Side-chain replacements in a minibinder against vitellogenin

The target is the VWFD domain of vitellogenin from Apis mellifera.

Target sequence: TSCMLDKTRAQTFDGKDYPLRLGPCWHAVMTTYPRINPDNHNEKLHIPKDKSVSVLSRENEAGQKEVKVLLGSDKIKFVPGTTSQPEVFVNGEKIVVSRNKAYQKVEENEIIFEIYKMGDRFIGLTSDKFDVSLALDGERVMLKASEDYRYSVRGLCGNFDHDSTNDFVGPKNCLFRKPEHFVASYALISNQCE

Starting binder: KSRREMVILQLEFMLFFAEYDYKFGIDPSYTVDYLLSIVDFEKDEYPDIIDYDKFVELNNKGDLKKAIKLTKKTIKELKKLQ

Modelled complex:
């Protein structure tokens, strides 16, 4: 199941299409969200750090999408430039991704995630551990997530619940009618983006 | 992921982009170019499955519908090589 952020529109995991204007503030595209305990609505089920995922995006001054991915404690940042492919930073360090060699983060003989070229223009990220994959070129971002995330995420990709009619749920679980209000609800407002 | 799994993943991403572009009437030349660049990277590893000359032909014609069909066939063939 895939979510798509295009230049002027988006499609949620559940298939809802809506107009998108992202702007300069970081927005939550997909983030793991504590599932409410069905037996006690006042209790949220805790998400362990080693299963926590967040995907964030904002537009730079040129209207290109910067993307930040948090996989547990690892931070991956994709920064579009003047060339055909974004620059990639892993935990603050710029890495080189070549046509013939993926970058691999390995801990205790386990591949945590991989970053690879997809042809001339796209960069891909995949993680079997977190069961997510991402593809982007600075204008478009596509995110694949396993069914294990169903009911357990929030963000611009919707709430992943098989129902596109309720995808405009904000971080406080309010349902928005207008896409611009839904999008604004996931903006992380700061001095740098106002 | 194995190299085969990575190629399948890449083609699946581009298939989704192509279907999205087709749905919204977006200029097919970008998507066919993206497909060609991916298969160009991988053609030497899977020469019996990736029909590179056909992808080039479809790119030259701008035939997005047939490029989608060929991509689906390519994915299916890659999945059979277990």
């Amino acid at each position: 199941t895939s979510c798509m952020l295009d230049k002027t529109r988006a499609q949620t995991f559940d298939g809802k299409d809506y107009p998108l204007r992202l702007g300069p503030c970081w927005h939550a595209v997909m983030t793991t969200y504590p599932r409410i305990n069905p037996d006690n609505h006042n209790e949220k089920l805790h998400i362990p750090k080693d299963k926590s995922v967040s995907v964030l995006s904002r537009e730079n001054e040129a209207g290109q999408k910067e993307v930040k991915v948090l996989l547990g404690s690892d931070k991956i940042k994709f920064v579009p430039g003047t060339t055909s492919q974004p620059e990639v930073f892993v935990n603050g360090e710029k890495i080189v991704v070549s046509r013939n060699k993926a970058y691999q983060k390995v801990e205790e003989n386990e591949i945590i995630f991989e970053i690879y070229k997809m042809g001339d223009r796209f960069i891909g990220l995949t993680s079997d551990k977190f069961d997510v994959s991402l593809a982007l070129d600075g204008e478009r971002v596509m995110l694949k997530a396993s069914e294990d995330y169903r009911y357990s995420v929030r963000g611009l990709c919707g709430n992943f619940d098989h129902d596109s009619t309720n995808d405009f749920v904000g971080p406080k679980n309010c349902l928005f009618r207008k896409p611009e209000h839904f999008v604004a609800s996931y903006a992380l407002i700061s001095n740098q983006c106002e | 992921k194995s190299r085969r799994e990575m190629v399948i993943l890449q083609l699946e991403f581009m298939l989704f982009f192509a279907e999205y572009d087709y749905k919204f009437g977006i200029d097919p030349s970008y998507t066919v170019d993206y497909l060609l660049s991916i298969v160009d990277f991988e053609k030497d590893e899977y020469p019996d499955i990736i029909d590179y000359d056909k992808f080039v032909e479809l790119n030259n014609k701008g035939d997005l519908k047939k490029a989608i069909k060929l991509t689906k066939k390519t994915i299916k063939e890659l999945k059979k090589l277990q």

All structures and binding effects here, however plausible, are computed predictions rather than measurements.

1. The Lys23 to His variant's predicted binding parallels that of the parent, the best design so far and here the starting binder. Lys23, on helix 1, forms a salt bridge with the target's Asp17, whereas histidine finds no lasting partner. The bridge appears dispensable, but the replacement is not kept.

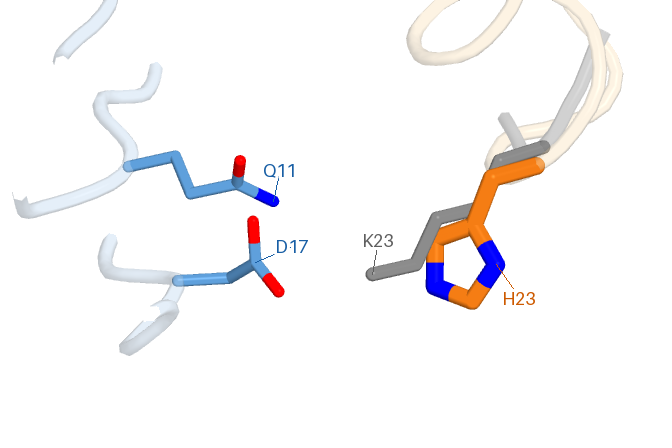
Lys23 to His beside target Gln11 and Asp17, with the old side chain gray, the new one orange and target residues blue. These views use one predicted model apiece and draw its polar contacts as dashes; the text counts only contacts that most of the models share.

2. Carrying Lys1 to Gly, the binder is unchanged in predicted binding. The terminal lysine lies against the target's Thr126, pairs with Asp128 and makes a backbone hydrogen bond to Glu114. Glycine offers only a backbone bond to Asp128, so the side chain seems to add little. The parent stays.

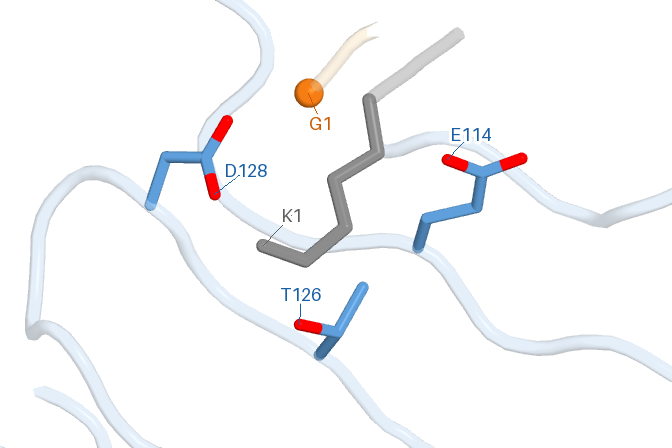
Lys1 to Gly, with target Glu114, Thr126 and Asp128.

3. The candidate with Leu9 to Ser and Phe17 to Lys keeps its predicted affinity. On helix 1, serine gives up leucine's packing against target Ser133 and Lys144. Lys17 still meets target Met4, Phe122, Arg140 and Met142, despite sharing the arginine's charge, perhaps because its aliphatic stem stands in for the ring. Neither replacement is kept.

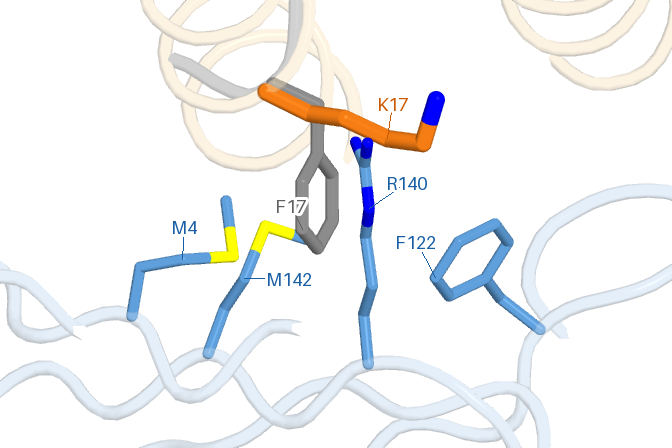
Phe17 to Lys, with target Met4, Phe122, Arg140 and Met142.

4. With Tyr20 to Trp and Phe24 to His, predicted binding far outperforms the parent's, and this candidate becomes the parent. Trp20 preserves tyrosine's packing against target Met4, Asp6 and Arg9 and its hydrogen bond to Asp6, and also reaches Gln11. His24, a turn further along helix 1, stays against target Arg9 but leaves Asp17. The indole plausibly helps by covering more surface while still donating a hydrogen bond, though the two replacements cannot be separated.

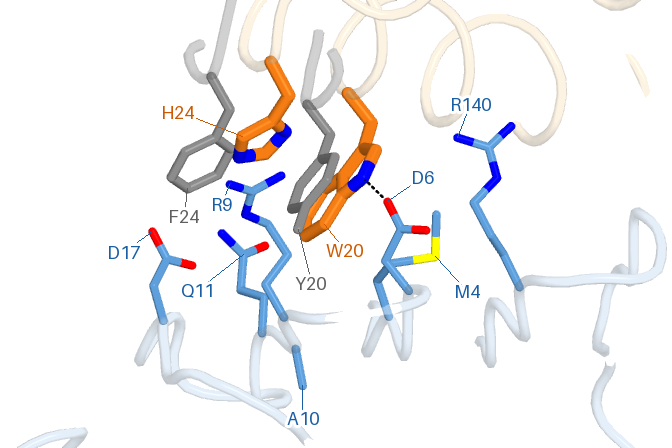
Tyr20 to Trp and Phe24 to His, with target Met4, Asp6, Arg9, Gln11 and Asp17.

5. Carrying Leu9 to Thr, Phe17 to Gln and Trp20 to Leu, the binder is impaired in predicted binding, so the parent stands. Thr9 only grazes the target, and Gln17 trades packing against target Phe122 and Ala135 for a hydrogen bond to Arg140. Leu20 retains target Met4 and Gln11 but loses Asp6 and Arg9. The missing indole is a reasonable suspect, although any of the three could contribute.

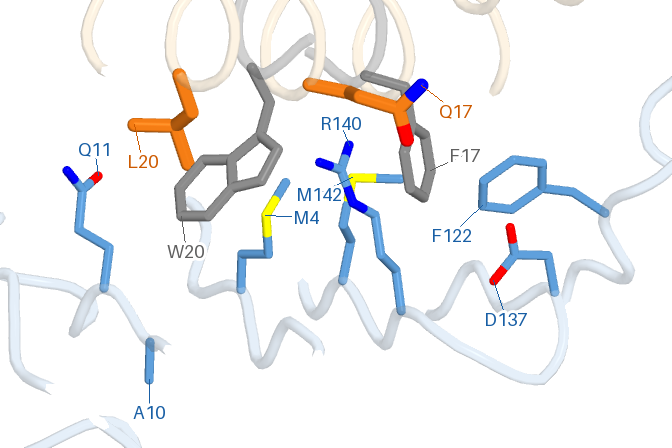
Phe17 to Gln and Trp20 to Leu, with target Met4, Gln11, Phe122 and Arg140.

6. The candidate with Phe17 to Gly, Tyr30 to Lys and Thr31 to Val gains predicted affinity, and all three carry forward. Gly17 merely brushes target Met4, Arg140 and Met142. On helix 2, Lys30 loses tyrosine's contact with target Arg121, and Val31 loses a glancing one with Phe122. These losses do not explain the gain. Binder Met6, Phe13 and Met14 pick up target Thr126, Leu143 and Met118, respectively, so helix 1 may settle more comfortably.

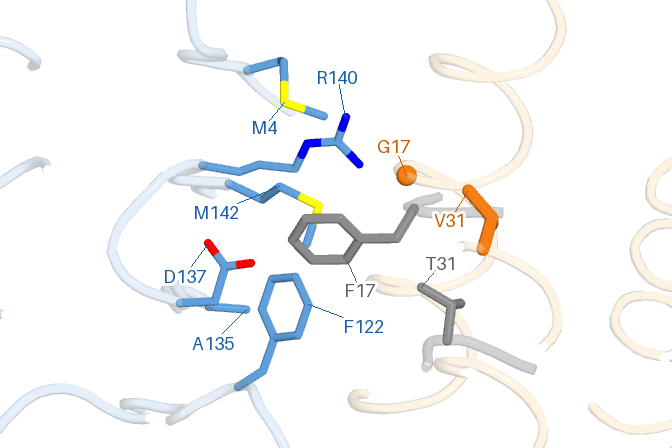
Phe17 to Gly and Thr31 to Val, with target Met4, Phe122, Arg140 and Met142.

7. With Lys1 to Met, Phe16 to Trp and Phe41 to Asn, modelled binding matches that of the parent, which is retained. Trp16 holds phenylalanine's contacts with target Ser2, Cys3, Met4 and Met142 and adds Leu143 and Lys144. Met1 forfeits the salt bridge to target Asp128, and Asn41 lets go of Arg99, Lys117 and Gly119. Gains and losses may cancel, or each may be small.

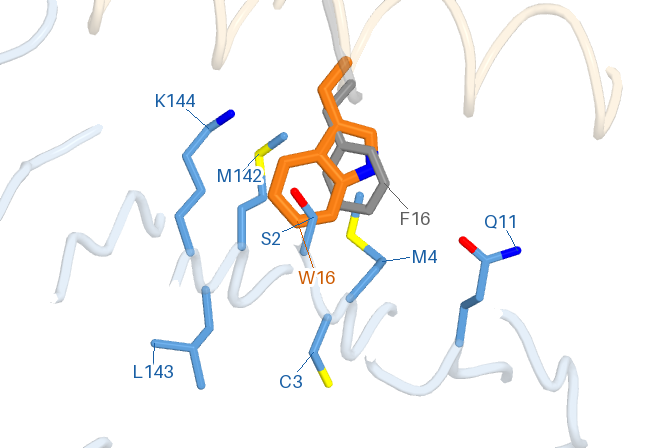
Phe16 to Trp, with target Ser2, Cys3, Met4, Met142, Leu143 and Lys144.

8. Carrying Leu9 to Ile and Phe16 to Leu, the binder is expected to bind less well, and both are dropped. Leu9 rests against target Thr126, Ser133 and Lys144, whereas the beta-branched isoleucine only skims Tyr116 and Thr126. Leu16 keeps target Ser2 but loses Cys3, Met4 and Met142. Both replacements remain hydrophobic, which suggests that shape and reach matter on these strands.

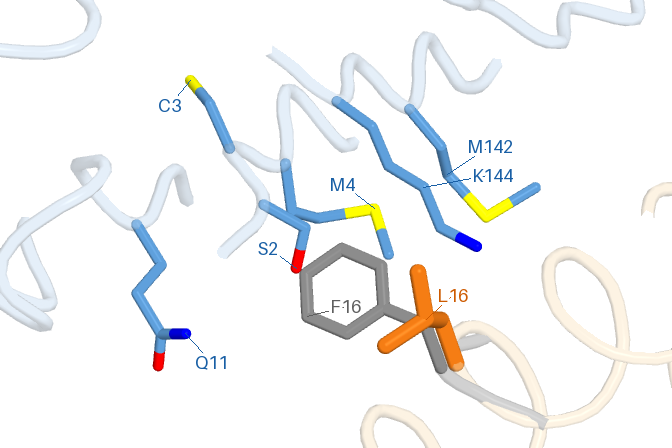
Phe16 to Leu, with target Ser2, Cys3, Met4 and Met142.

9. The Glu12 to Gln variant loses predicted affinity and is set aside. Glu12, on helix 1, forms a salt bridge with the target's Lys144, which glutamine hardly contacts. Since the two side chains are nearly the same size, the negative charge is probably what counts.

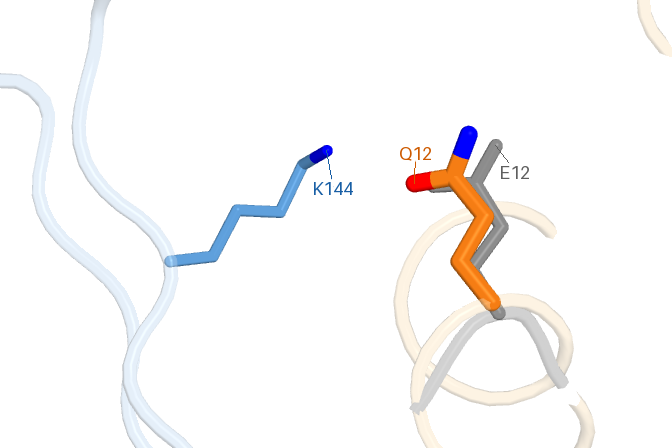
Glu12 to Gln, with target Lys144.

10. With Gln10 to Leu and Trp20 to Leu, computed binding falls far below the parent's, and neither is kept. Leu10 stays on target Met118 but exchanges Tyr116 for Phe122. In this parent Trp20 spans target Met4, Asp6, Arg9, Ala10, Gln11 and Asp17; leucine reaches only Met4 and Arg9 and cannot supply the hydrogen bond to Asp6. The binder also shifts on the target, consistent with losing an anchor, though Leu10 may share the blame.

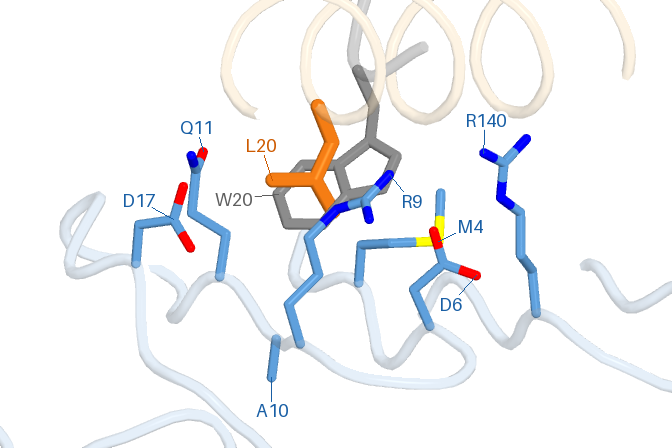
Trp20 to Leu, with target Met4, Asp6, Arg9, Ala10, Gln11 and Asp17.

11. Carrying Phe13 to Leu, Tyr34 to Trp and Phe41 to Tyr, the binder is about level with the parent in predicted binding and does not displace it. Leu13 retains only target Met118, giving up Ser133, Leu134, Ala135, Met142 and Lys144. Trp34 still lies against target Arg121 and Phe122, without the hydrogen bond to the arginine, and Tyr41 leaves target Lys117 but bonds to the backbone of Gly119. Either Phe13 matters less than its footprint suggests, or the other replacements compensate.

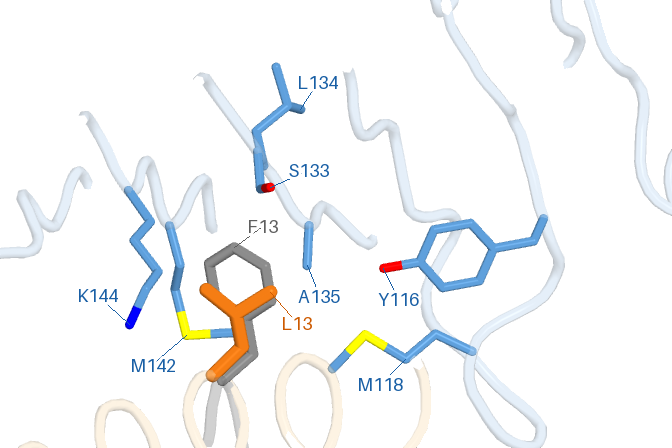
Phe13 to Leu, with target Met118, Ser133, Leu134, Ala135, Met142 and Lys144.

12. The candidate with Leu9 to Ser, Met14 to Trp and Asp21 to Glu loses modelled affinity and is discarded. Ser9 makes only glancing contacts, and Trp14 loses methionine's hold on target Met118 and Phe122. Glu21 keeps the salt bridge to target Arg140 and adds one to Arg121. Because Ser9 is tolerated in candidate 3, albeit in another background, the bulky Trp14 seems the likelier problem.

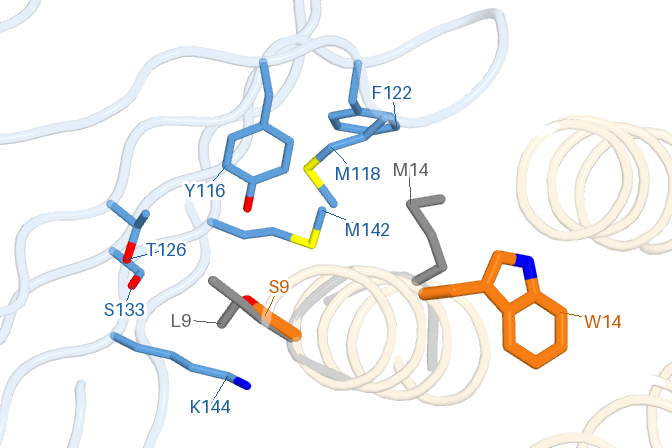
Leu9 to Ser and Met14 to Trp, with target Tyr116, Met118, Phe122 and Lys144.

13. The Met14 to Ile variant underperforms the parent in predicted binding, so methionine stays. Isoleucine still meets target Met118 but no longer Phe122. A long, flexible, unbranched side chain seems better able to reach both from helix 1, which would also fit the result with the rigid tryptophan.

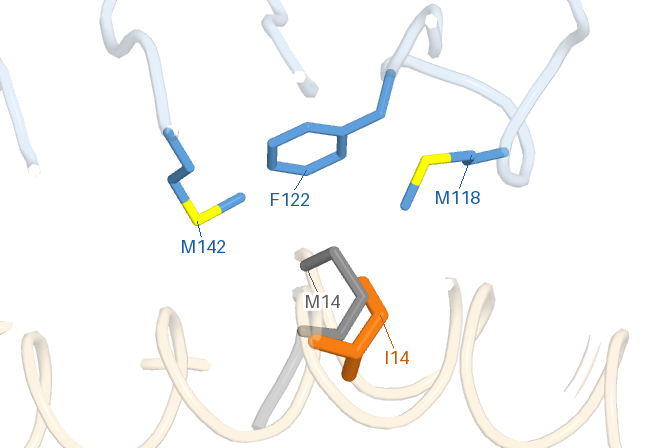
Met14 to Ile, with target Met118, Phe122 and Met142.

14. Carrying Lys1 to Ala and Trp20 to Tyr, the binder is predicted to bind more weakly, and the parent is retained. Ala1 loses target Thr126 and Asp128 while making a backbone bond to Glu114. Tyr20 preserves the hydrogen bond to target Asp6 but misses Ala10 and Asp17. As Lys1 appears dispensable in earlier candidates, the smaller ring is the probable cause.

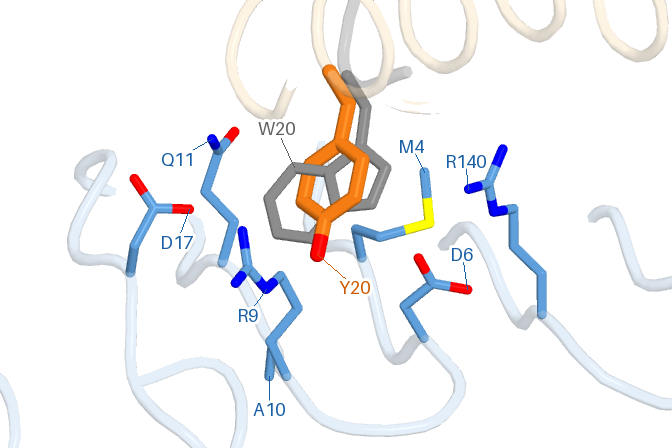
Trp20 to Tyr, with target Met4, Asp6, Arg9, Ala10, Gln11 and Asp17.

15. The candidate with Lys1 to Ala and Tyr34 to Lys keeps its computed affinity but is not adopted. Ala1 replaces lysine's side-chain contacts with backbone bonds to target Glu114 and Asp128. Lys34 abandons target Arg121 and Phe122 and sits near the like-charged Arg140. That this is tolerated suggests that Tyr34 contributes little overall.

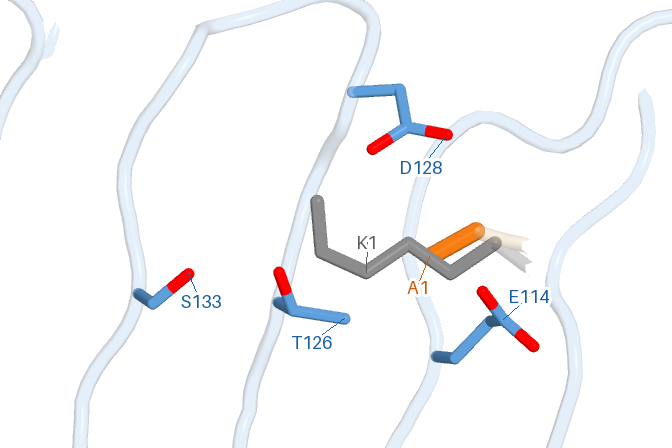
Lys1 to Ala, with target Glu114, Thr126, Asp128 and Ser133.

16. The Tyr34 to Thr variant outperforms the parent in predicted binding and takes its place. Threonine gives up the packing and hydrogen bond with target Arg121, keeps Phe122 and gains Met118. Nearby on helix 2, Asp33 now forms a salt bridge with target Arg121, while Lys30 lies against that arginine and pairs with target Glu139. Removing the ring may make room for these charged partners.

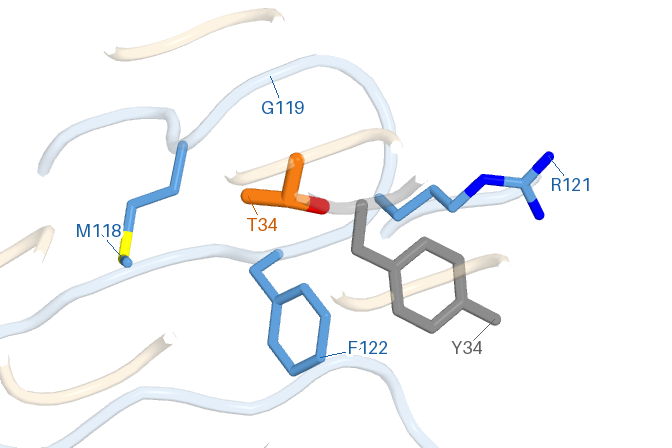
Tyr34 to Thr, with target Met118, Gly119, Arg121 and Phe122.

Candidate 16 is the best overall, with a confidently modelled interface and predicted binding far better than the starting binder's. It carries Phe17 to Gly, Tyr20 to Trp, Phe24 to His, Tyr30 to Lys, Thr31 to Val and Tyr34 to Thr.

Final sequence: KSRREMVILQLEFMLFGAEWDYKHGIDPSKVVDTLLSIVDFEKDEYPDIIDYDKFVELNNKGDLKKAIKLTKKTIKELKKLQ

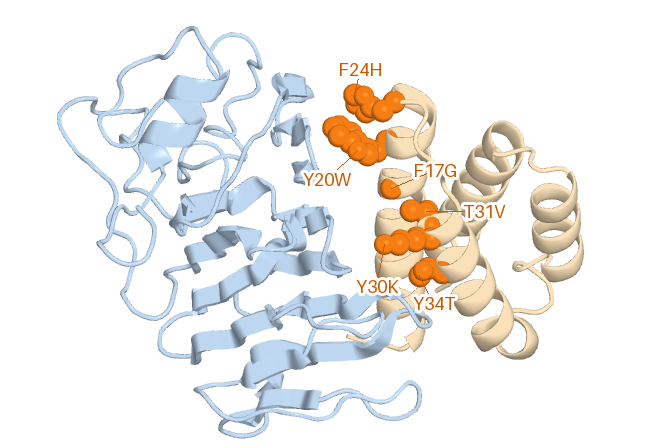
The final complex, with the target pale blue, the binder pale orange and side chains that differ from the start as orange spheres.

Against this target, the predictions favor a binder whose first helix lays well-fitted hydrophobic side chains across the strands. They prefer tryptophan at binder position 20, covering the target's Met4, Arg9 and Gln11 and hydrogen bonding to Asp6; every candidate that removes it fares worse, though none changes it alone. Single replacements support a negative charge at position 12, facing target Lys144, and a flexible methionine at 14, against target Met118 and Phe122. An aromatic ring at 16 also appears useful, while Leu9 and Phe13 pack broadly but can be replaced in some combinations.

On helix 2, the predictions favor threonine over tyrosine at 34, with Lys30 and Asp33 meeting opposite charges on the target. Binder positions 1 and 23 are permissive, and 17 needs no ring. The changes to avoid are shrinking Trp20, neutralizing Glu12, putting a branched or bulky residue at 14, and thinning the packing at 9 and 16 together.